Minibinder design against a DUF1311 domain-containing protein from Novosphingopyxis

Target sequence: MFFAIAMLLSAQDPVITTNQAYNDCLMKLTVSSLDEKKSEKEFVAAANDVCASQRDAYRAAVVKSEREFGSSQADAASYADEEIANILAMMKNNYANYSESNTRPVLR

Starting binder: MSEEEIAKARERQLKRLARALQQALAQLENGGQIPVDEEAIEELIAETERLIAESPEVPEELKEQIQEIIAEVRQAIEERNNQ

Predicted starting complex, target first:
């Protein structure tokens, strides 16, 4: 499929690009953490360290977008923090499943 | 609501739906052995496509970016179903 190449030619909304970067960081860390046989807790700690810059960029993009649509700073921050918590919870759950089944995600 | 407020509400919703689709894609890619509710994802796609069609005032570049995400999600579902 060649449609993925077209993204190089269009403007990219920051919430979309930073979301992709954060998820990509977490998926790569999932693979390396499985190779190193990290516990689930060690994986989460590593995610908060290794992917911190991607998380912070995503958080900032979401806050800015929500502020542009009229949310207060407090509401925008709360919303962004909830989205990040949900992403990390999903990755933590997937990590536990990969560890138990001795499998790995398919990286694109 | 004014026309401007309606347009802004639709753009906000489209950005939120785009992120939901990105999470669906991440789950589809992570989840060869993890249950995925494909019917819910198809409903999310349908809702997103409907809102795109209803939103002429939203920037075309954003709508194009979202359509690319939808295409990736559909491809991931197809690949999963062909395993």
């Amino acid at each position: 499929m060649f449609f993925a190449i077209a993204m190089l030619l269009s403007a990219q909304d920051p919430v979309i690009t930073t979301n992709q970067a954060y998820n990509d960081c977490l998926m790569k860390l999932t693979v390396s953490s499985l190779d190193e046989k990290k516990s689930e807790k060690e994986f989460v700690a590593a995610a908060n360290d290794v992917c911190a810059s991607q998380r912070d960029a995503y958080r900032a993009a979401v806050v800015k977008s929500e502020r542009e649509f009229g949310s207060s700073q407090a509401d925008a921050a709360s919303y962004a923090d909830e989205e990040i918590a949900n992403i990390l919870a999903m990755m933590k759950n997937n990590y536990a499943n990969y560890s138990e089944s001795n499998t790995r995600p398919v990286l694109r | 609501m004014s026309e401007e407020e309606i347009a802004k509400a639709r753009e906000r919703q489209l950005k939120r739906l785009a992120r939901a689709l990105q999470q669906a894609l991440a789950q589809l890619e992570n989840g060869g052995q993890i249950p995925v509710d494909e019917e819910a994802i198809e409903e999310l796609i349908a809702e997103t496509e409907r809102l795109i069609a209803e939103s002429p005032e939203v920037p075309e570049e954003l709508k194009e970016q979202i359509q690319e995400i939808i295409a990736e999600v559909r491809q991931a579902i197809e690949e999963r179903n062909n395993q």

All structures and binding outcomes here are computer predictions, and none was measured.

1. Q13F/E29Q/N30H on the binder: predicted binding down against the starting design. Q29 still lay against target R108 but lacked the charge for the old salt bridge. That loss may have outweighed the hydrogen bonds H30 added to target N94 and Y98. Position 13 had no stable contact either way.

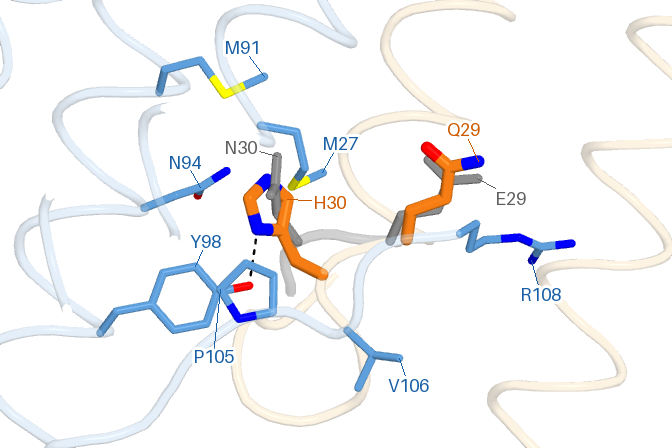
N30H and E29Q near target M27, N94, Y98 and R108, with old side chains gray, new ones orange and target residues blue. Throughout, dashed lines are the polar contacts of just the one model drawn; the text goes by what most predictions agree on, which may be fewer bonds.

2. K15A/Q23R was worth a look, because it impaired predicted binding. Alanine gave up K15's salt bridge to target D13 and its packing with V15 and F69. R23 traded hydrogen bonds to target N19 and N23 for a salt bridge to E83, and the binder shifted. Either swap could have been responsible.

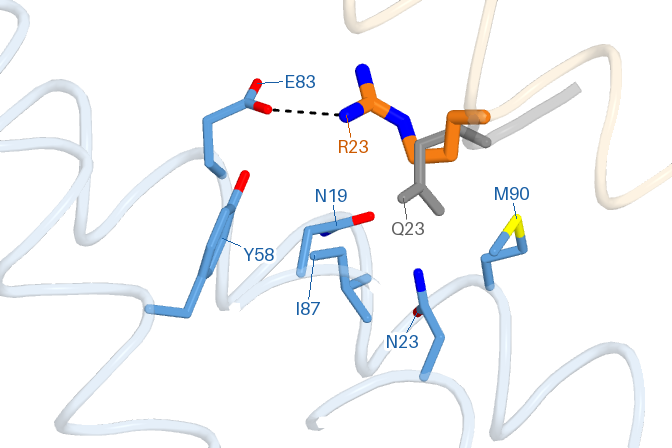
Q23R with target N19, N23, E83 and I87.

3. Our calculations indicated that K8M/R12E/Q22E strongly disfavored complex formation. No reliable bound structure emerged, so the new contacts were unknown. Binder R12 had paired with target E66, making repulsion from a glutamate plausible, but K8's contact with target F69 and Q22's with target I16 and N19 were also at stake.

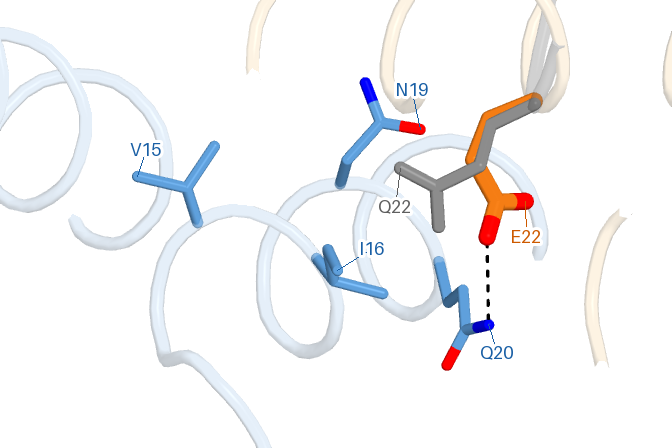
Q22E with target I16, N19 and Q20.

4. R12H/I34R on the binder: predicted binding up against the starting design. H12 replaced the salt bridge to target E66 with a hydrogen bond and packing, and stayed against F69. In the binder's loop, R34 lost isoleucine's packing with target Y98 but hydrogen-bonded to N94. Either could have helped, and both swaps were carried forward.

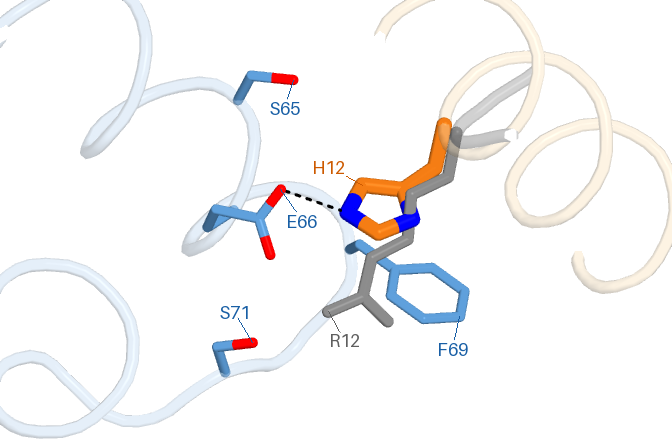
R12H with target E66, F69 and S71.

5. Q22N/Q23N merited a look, as it weakened modelled binding relative to the best design so far. Both amides became one carbon shorter. Binder N23 kept glutamine's partners, while N22 left target I16 and its backbone for N19 and Q20, suggesting that the cost lay in reduced reach at position 22.

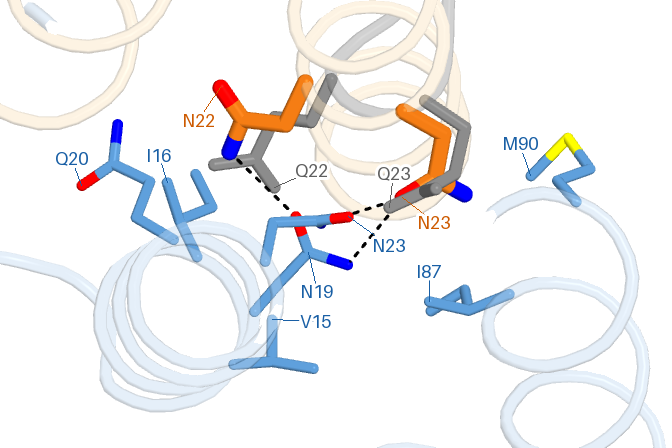
Q22N and Q23N with target I16, N19, Q20 and N23.

6. The calculations indicated that A18G/Q33N disfavored the complex. Glycine removed the methyl group that had rested on target I16, and it also tends to destabilize helices. Loop position 33 had no lasting contact before or after, making A18G the likelier cause.

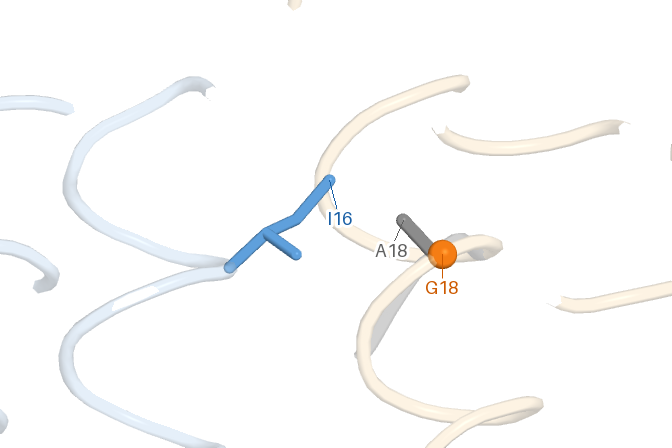
A18G with target I16.

7. Q22N/Q23N/A26T on the binder: computed binding down against the best design so far. Where alanine had only grazed the surface, T26 hydrogen-bonded to target N23 and packed against M27 and M90. These gains apparently did not offset the losses, which included position 22's hold on target I16 and binder G32's backbone hydrogen bond to target Y98.

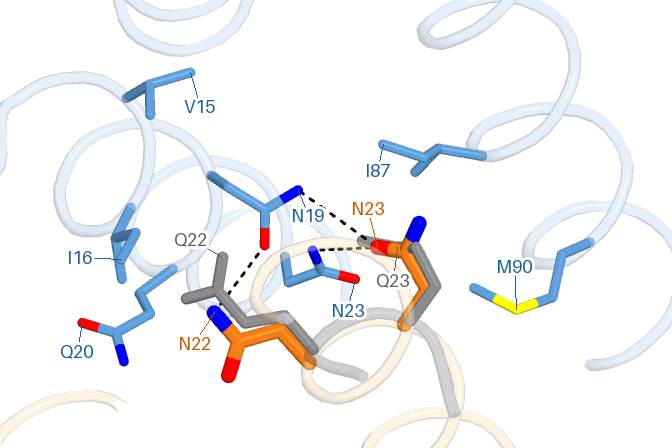
Q22N and Q23N with target I16, N19, N23 and M90.

8. K8R/L62Y/E79Q was of interest because it impaired predicted binding. R8 reached the backbone of target E68 and settled against F69, Y62 met target D13 as leucine had, and position 79 stayed peripheral. Elsewhere some contacts formed and others broke, so the interface offered no clear explanation.

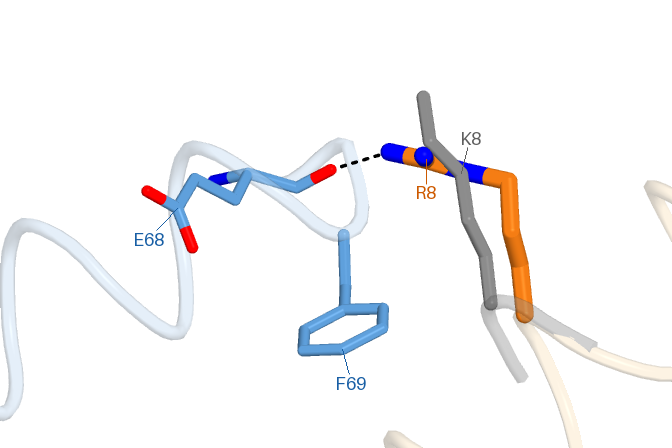
K8R with target E68 and F69.

9. Our calculations indicated that Q23N/E29I/N30M favored complex formation. I29 packed against target M27, where glutamate had held no stable contact. M30 kept target M27 and the backbone hydrogen bond to Y98 while extending against T30, M91, N94 and P105. Binder N23 preserved glutamine's contacts, so better coverage of this largely hydrophobic patch probably drove the gain. All three swaps were kept.

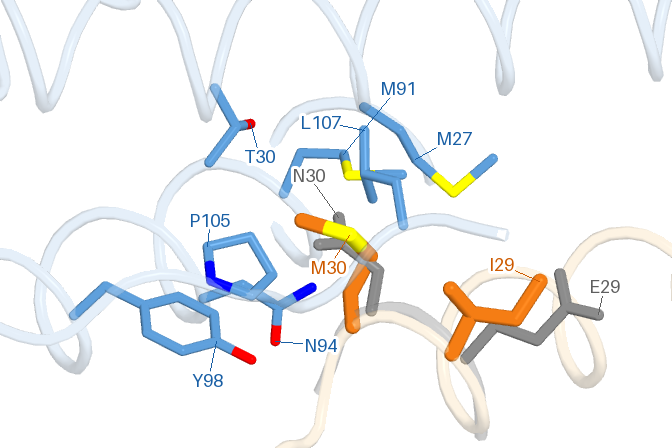
N30M and E29I with target M27, T30, M91, Y98 and P105.

10. Q22N/N23Q/R34Q on the binder: predicted binding about flat against the best design so far. N22 left target I16 but hydrogen-bonded to N19 and Q20, position 23 kept its partners, and position 34 moved its hydrogen bond from target N97 to N94. The polar exchanges seemed to balance, and none was kept.

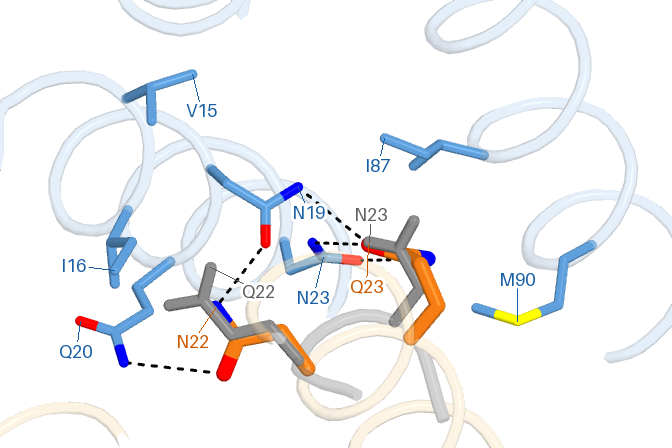
Q22N and N23Q with target I16, N19, Q20 and N23.

11. A9K/M30F/R34E deserved a look, because it reduced modelled binding. F30 reached target L107 but lost methionine's packing with M91 and N94, and binder I29 came off target M27. A rigid ring may fit here less well than a flexible chain. K9 stayed on target F69 and E34 still bonded to target N97, though their changed charges could also have mattered.

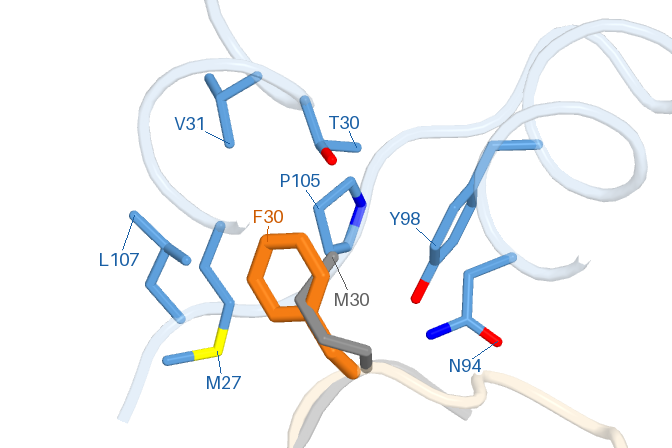
M30F with target M27, T30, P105 and L107.

12. In our calculations, R16V/Q27Y/I29S disfavored the complex. Valine forfeited R16's salt bridge to target E66 and hydrogen bond to Y79. Y27 lay against target M90 and N94 without glutamine's hydrogen bond, and the small S29 scarcely reached target M27. Each swap removed an interaction, so the blame could not be assigned.

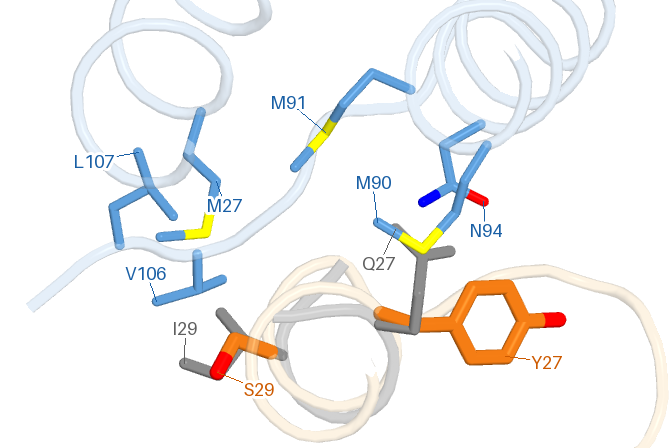
Q27Y and I29S with target M27, M90 and N94.

13. Q27I/I29Y on the binder: predicted binding down against the best design so far. Y29 kept target M27 and added R108, while I27 kept target M90 but could not hydrogen-bond to N94. That bond had also vanished in the previous round, suggesting a role for the Q27 amide, although neither round isolated it.

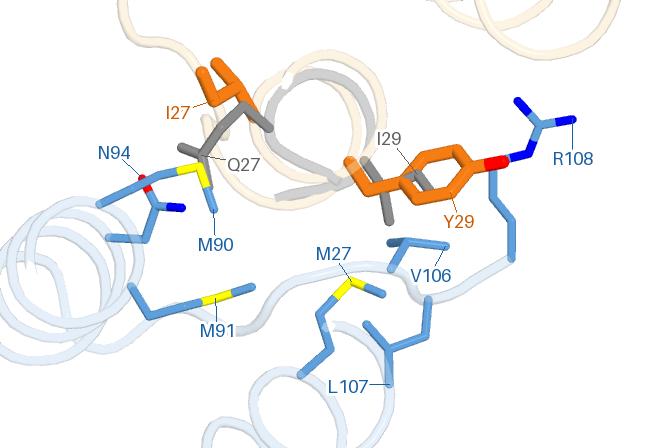
Q27I and I29Y with target M27, M90, N94 and R108.

14. Q22R/I29T/R34L was worth noting, because it impaired computed binding. R22 rested against target Q20, abandoning I16 and N19. T29 kept target M27 and added L107, and L34 packed against target N97 and Y98 without arginine's hydrogen bond. Lost hydrogen bonds at binder positions 22 and 34 were a plausible cost.

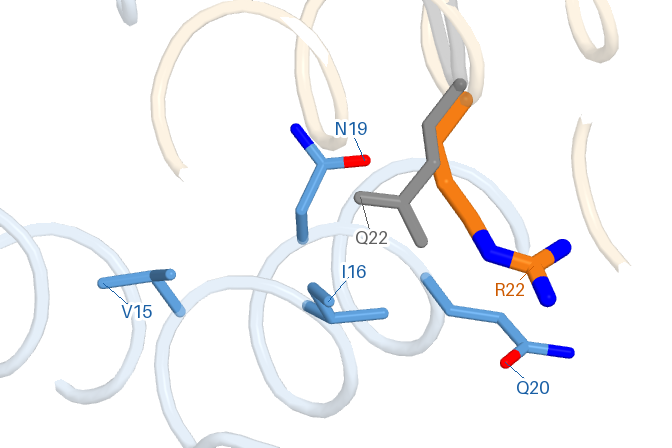
Q22R with target I16, N19 and Q20.

15. Our calculations indicated that K15R/Q65E was roughly neutral toward complex formation. R15 reproduced lysine's salt bridge to target D13, suggesting that either positive residue could serve. On the binder's third helix, E65 bonded to the backbone of target Q12 and D13 but brought its negative charge close to that aspartate, perhaps cancelling any benefit. Neither swap was kept.

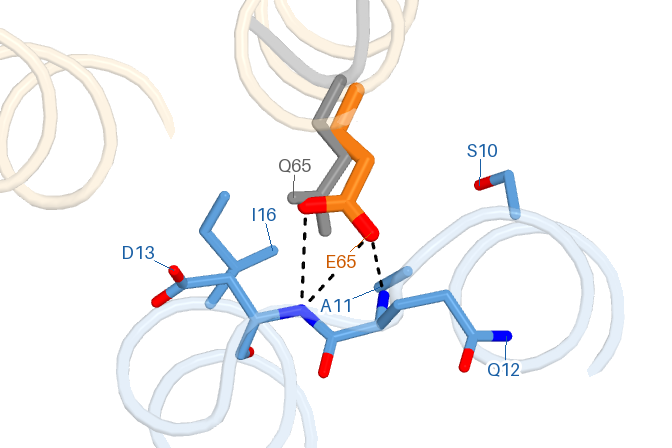
Q65E with target A11, Q12, D13 and I16.

16. Q22N/N23Q/A26V on the binder: modelled binding about level with the best design so far. The larger V26 added packing with target M27 and M90, but binder I29 lost target M27 and N22 again let go of target I16. Position 23 held the same partners. Gains and losses apparently evened out, and the swaps were dropped.

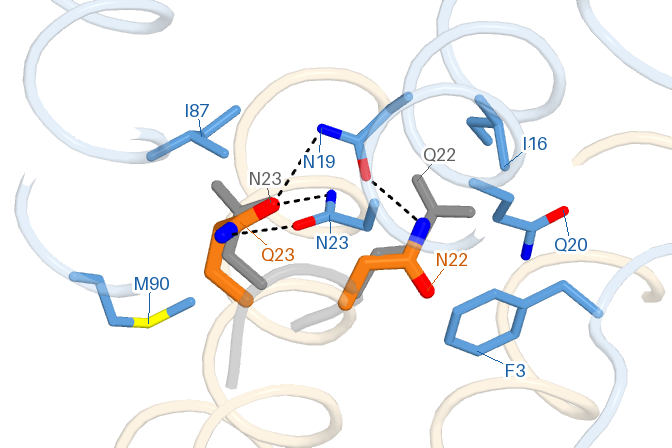
Q22N and N23Q with target I16, N19, N23 and I87.

17. R16K/R19V/G31A was worth a look, because it improved predicted binding. K16 retained the salt bridge to target E66 and packing with Y79. V19 touched target N19, giving up arginine's contacts with V15, Y58, V62 and E83, while A31 only brushed the target. Binder Q22 gained a hydrogen bond to target N19, possibly helped by its smaller neighbor, but the contacts did not readily explain the improvement. All three swaps were carried forward.

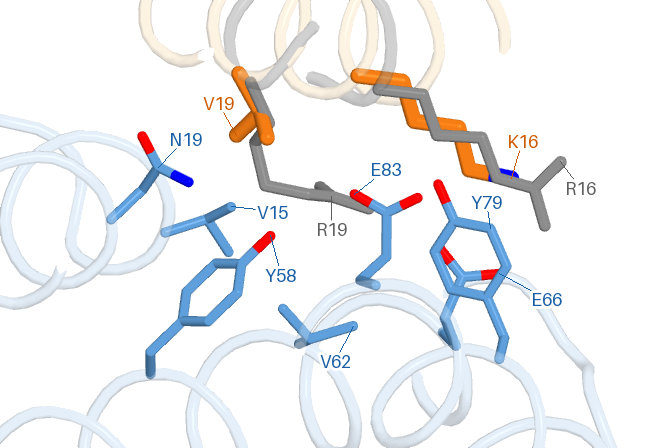
R16K and R19V with target N19, Y58, E66, Y79 and E83.

18. The calculations indicated that A18K/L25F/M30F strongly disfavored the complex. K18 stayed on target I16 and formed a salt bridge to D13, while binder K15 lost its own, suggesting competition between the lysines. F25 found no stable partner and F30 matched methionine's contacts, leaving the size of the drop largely unexplained.

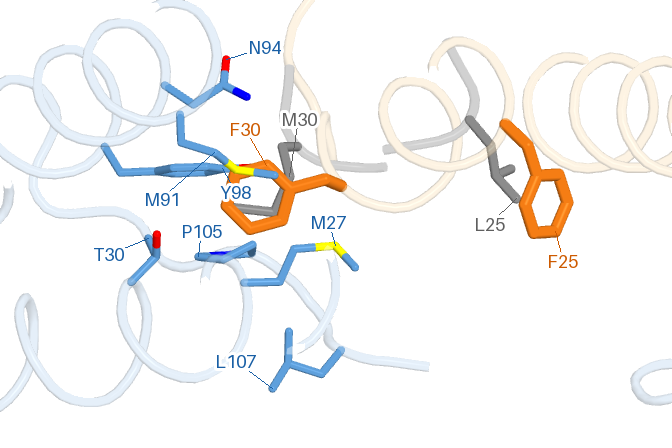
M30F and L25F with target M27, M91, Y98 and P105.

19. A9M/E72S/Q75H on the binder: predicted binding about flat against the best design so far. M9 lay against target F69 as alanine had, and binder positions 72 and 75 had little or no target contact before or after. The swaps were not kept.

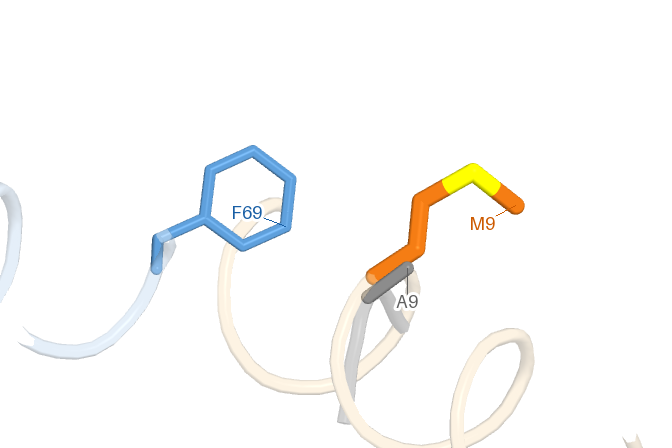
A9M with target F69.

The best design overall came from round 17 and carried R12H/R16K/R19V/Q23N/E29I/N30M/G31A/I34R. It was predicted to bind far better than the starting design.

Final binder: MSEEEIAKAREHQLKKLAVALQNALAQLIMAGQRPVDEEAIEELIAETERLIAESPEVPEELKEQIQEIIAEVRQAIEERNNQ

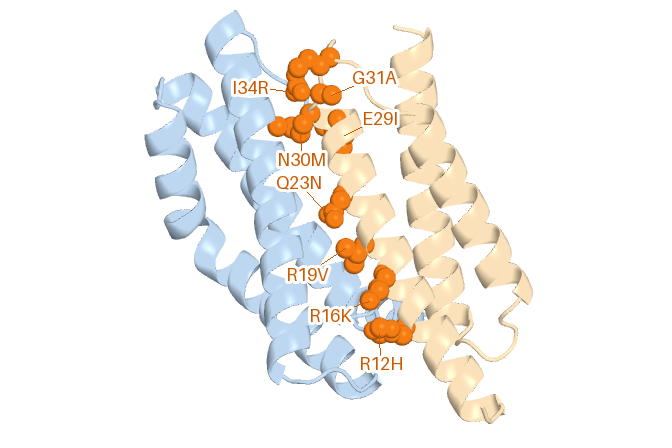
The final complex, with the target pale blue, the binder pale orange and side chains that differ from the start as orange spheres.

The predictions favored a first helix that was polar along much of its contact face and hydrophobic at its end. There, they preferred a flexible methionine at binder position 30, against target M27, T30, M91 and P105, with isoleucine beside it at 29. In the middle they favored binder amides: glutamine at 22 for the backbone of target I16, asparagine or glutamine at 23 for target N19 and N23, and glutamine at 27 for target N94. Earlier in the helix they favored histidine at 12 and positive residues at 15 and 16, facing target D13 and E66, with alanine at binder position 18 and valine sufficient at 19. Binder R34 in the loop and Q65 on the third helix supported the edges.

The changes to avoid, by these predictions, were an acid at binder position 12, loss of charge at 15 or 16, glycine or lysine at 18, arginine at 22 or 23, loss of the amide at 27, and phenylalanine at 30. Every round combined swaps, so these preferences for single positions remain inferences.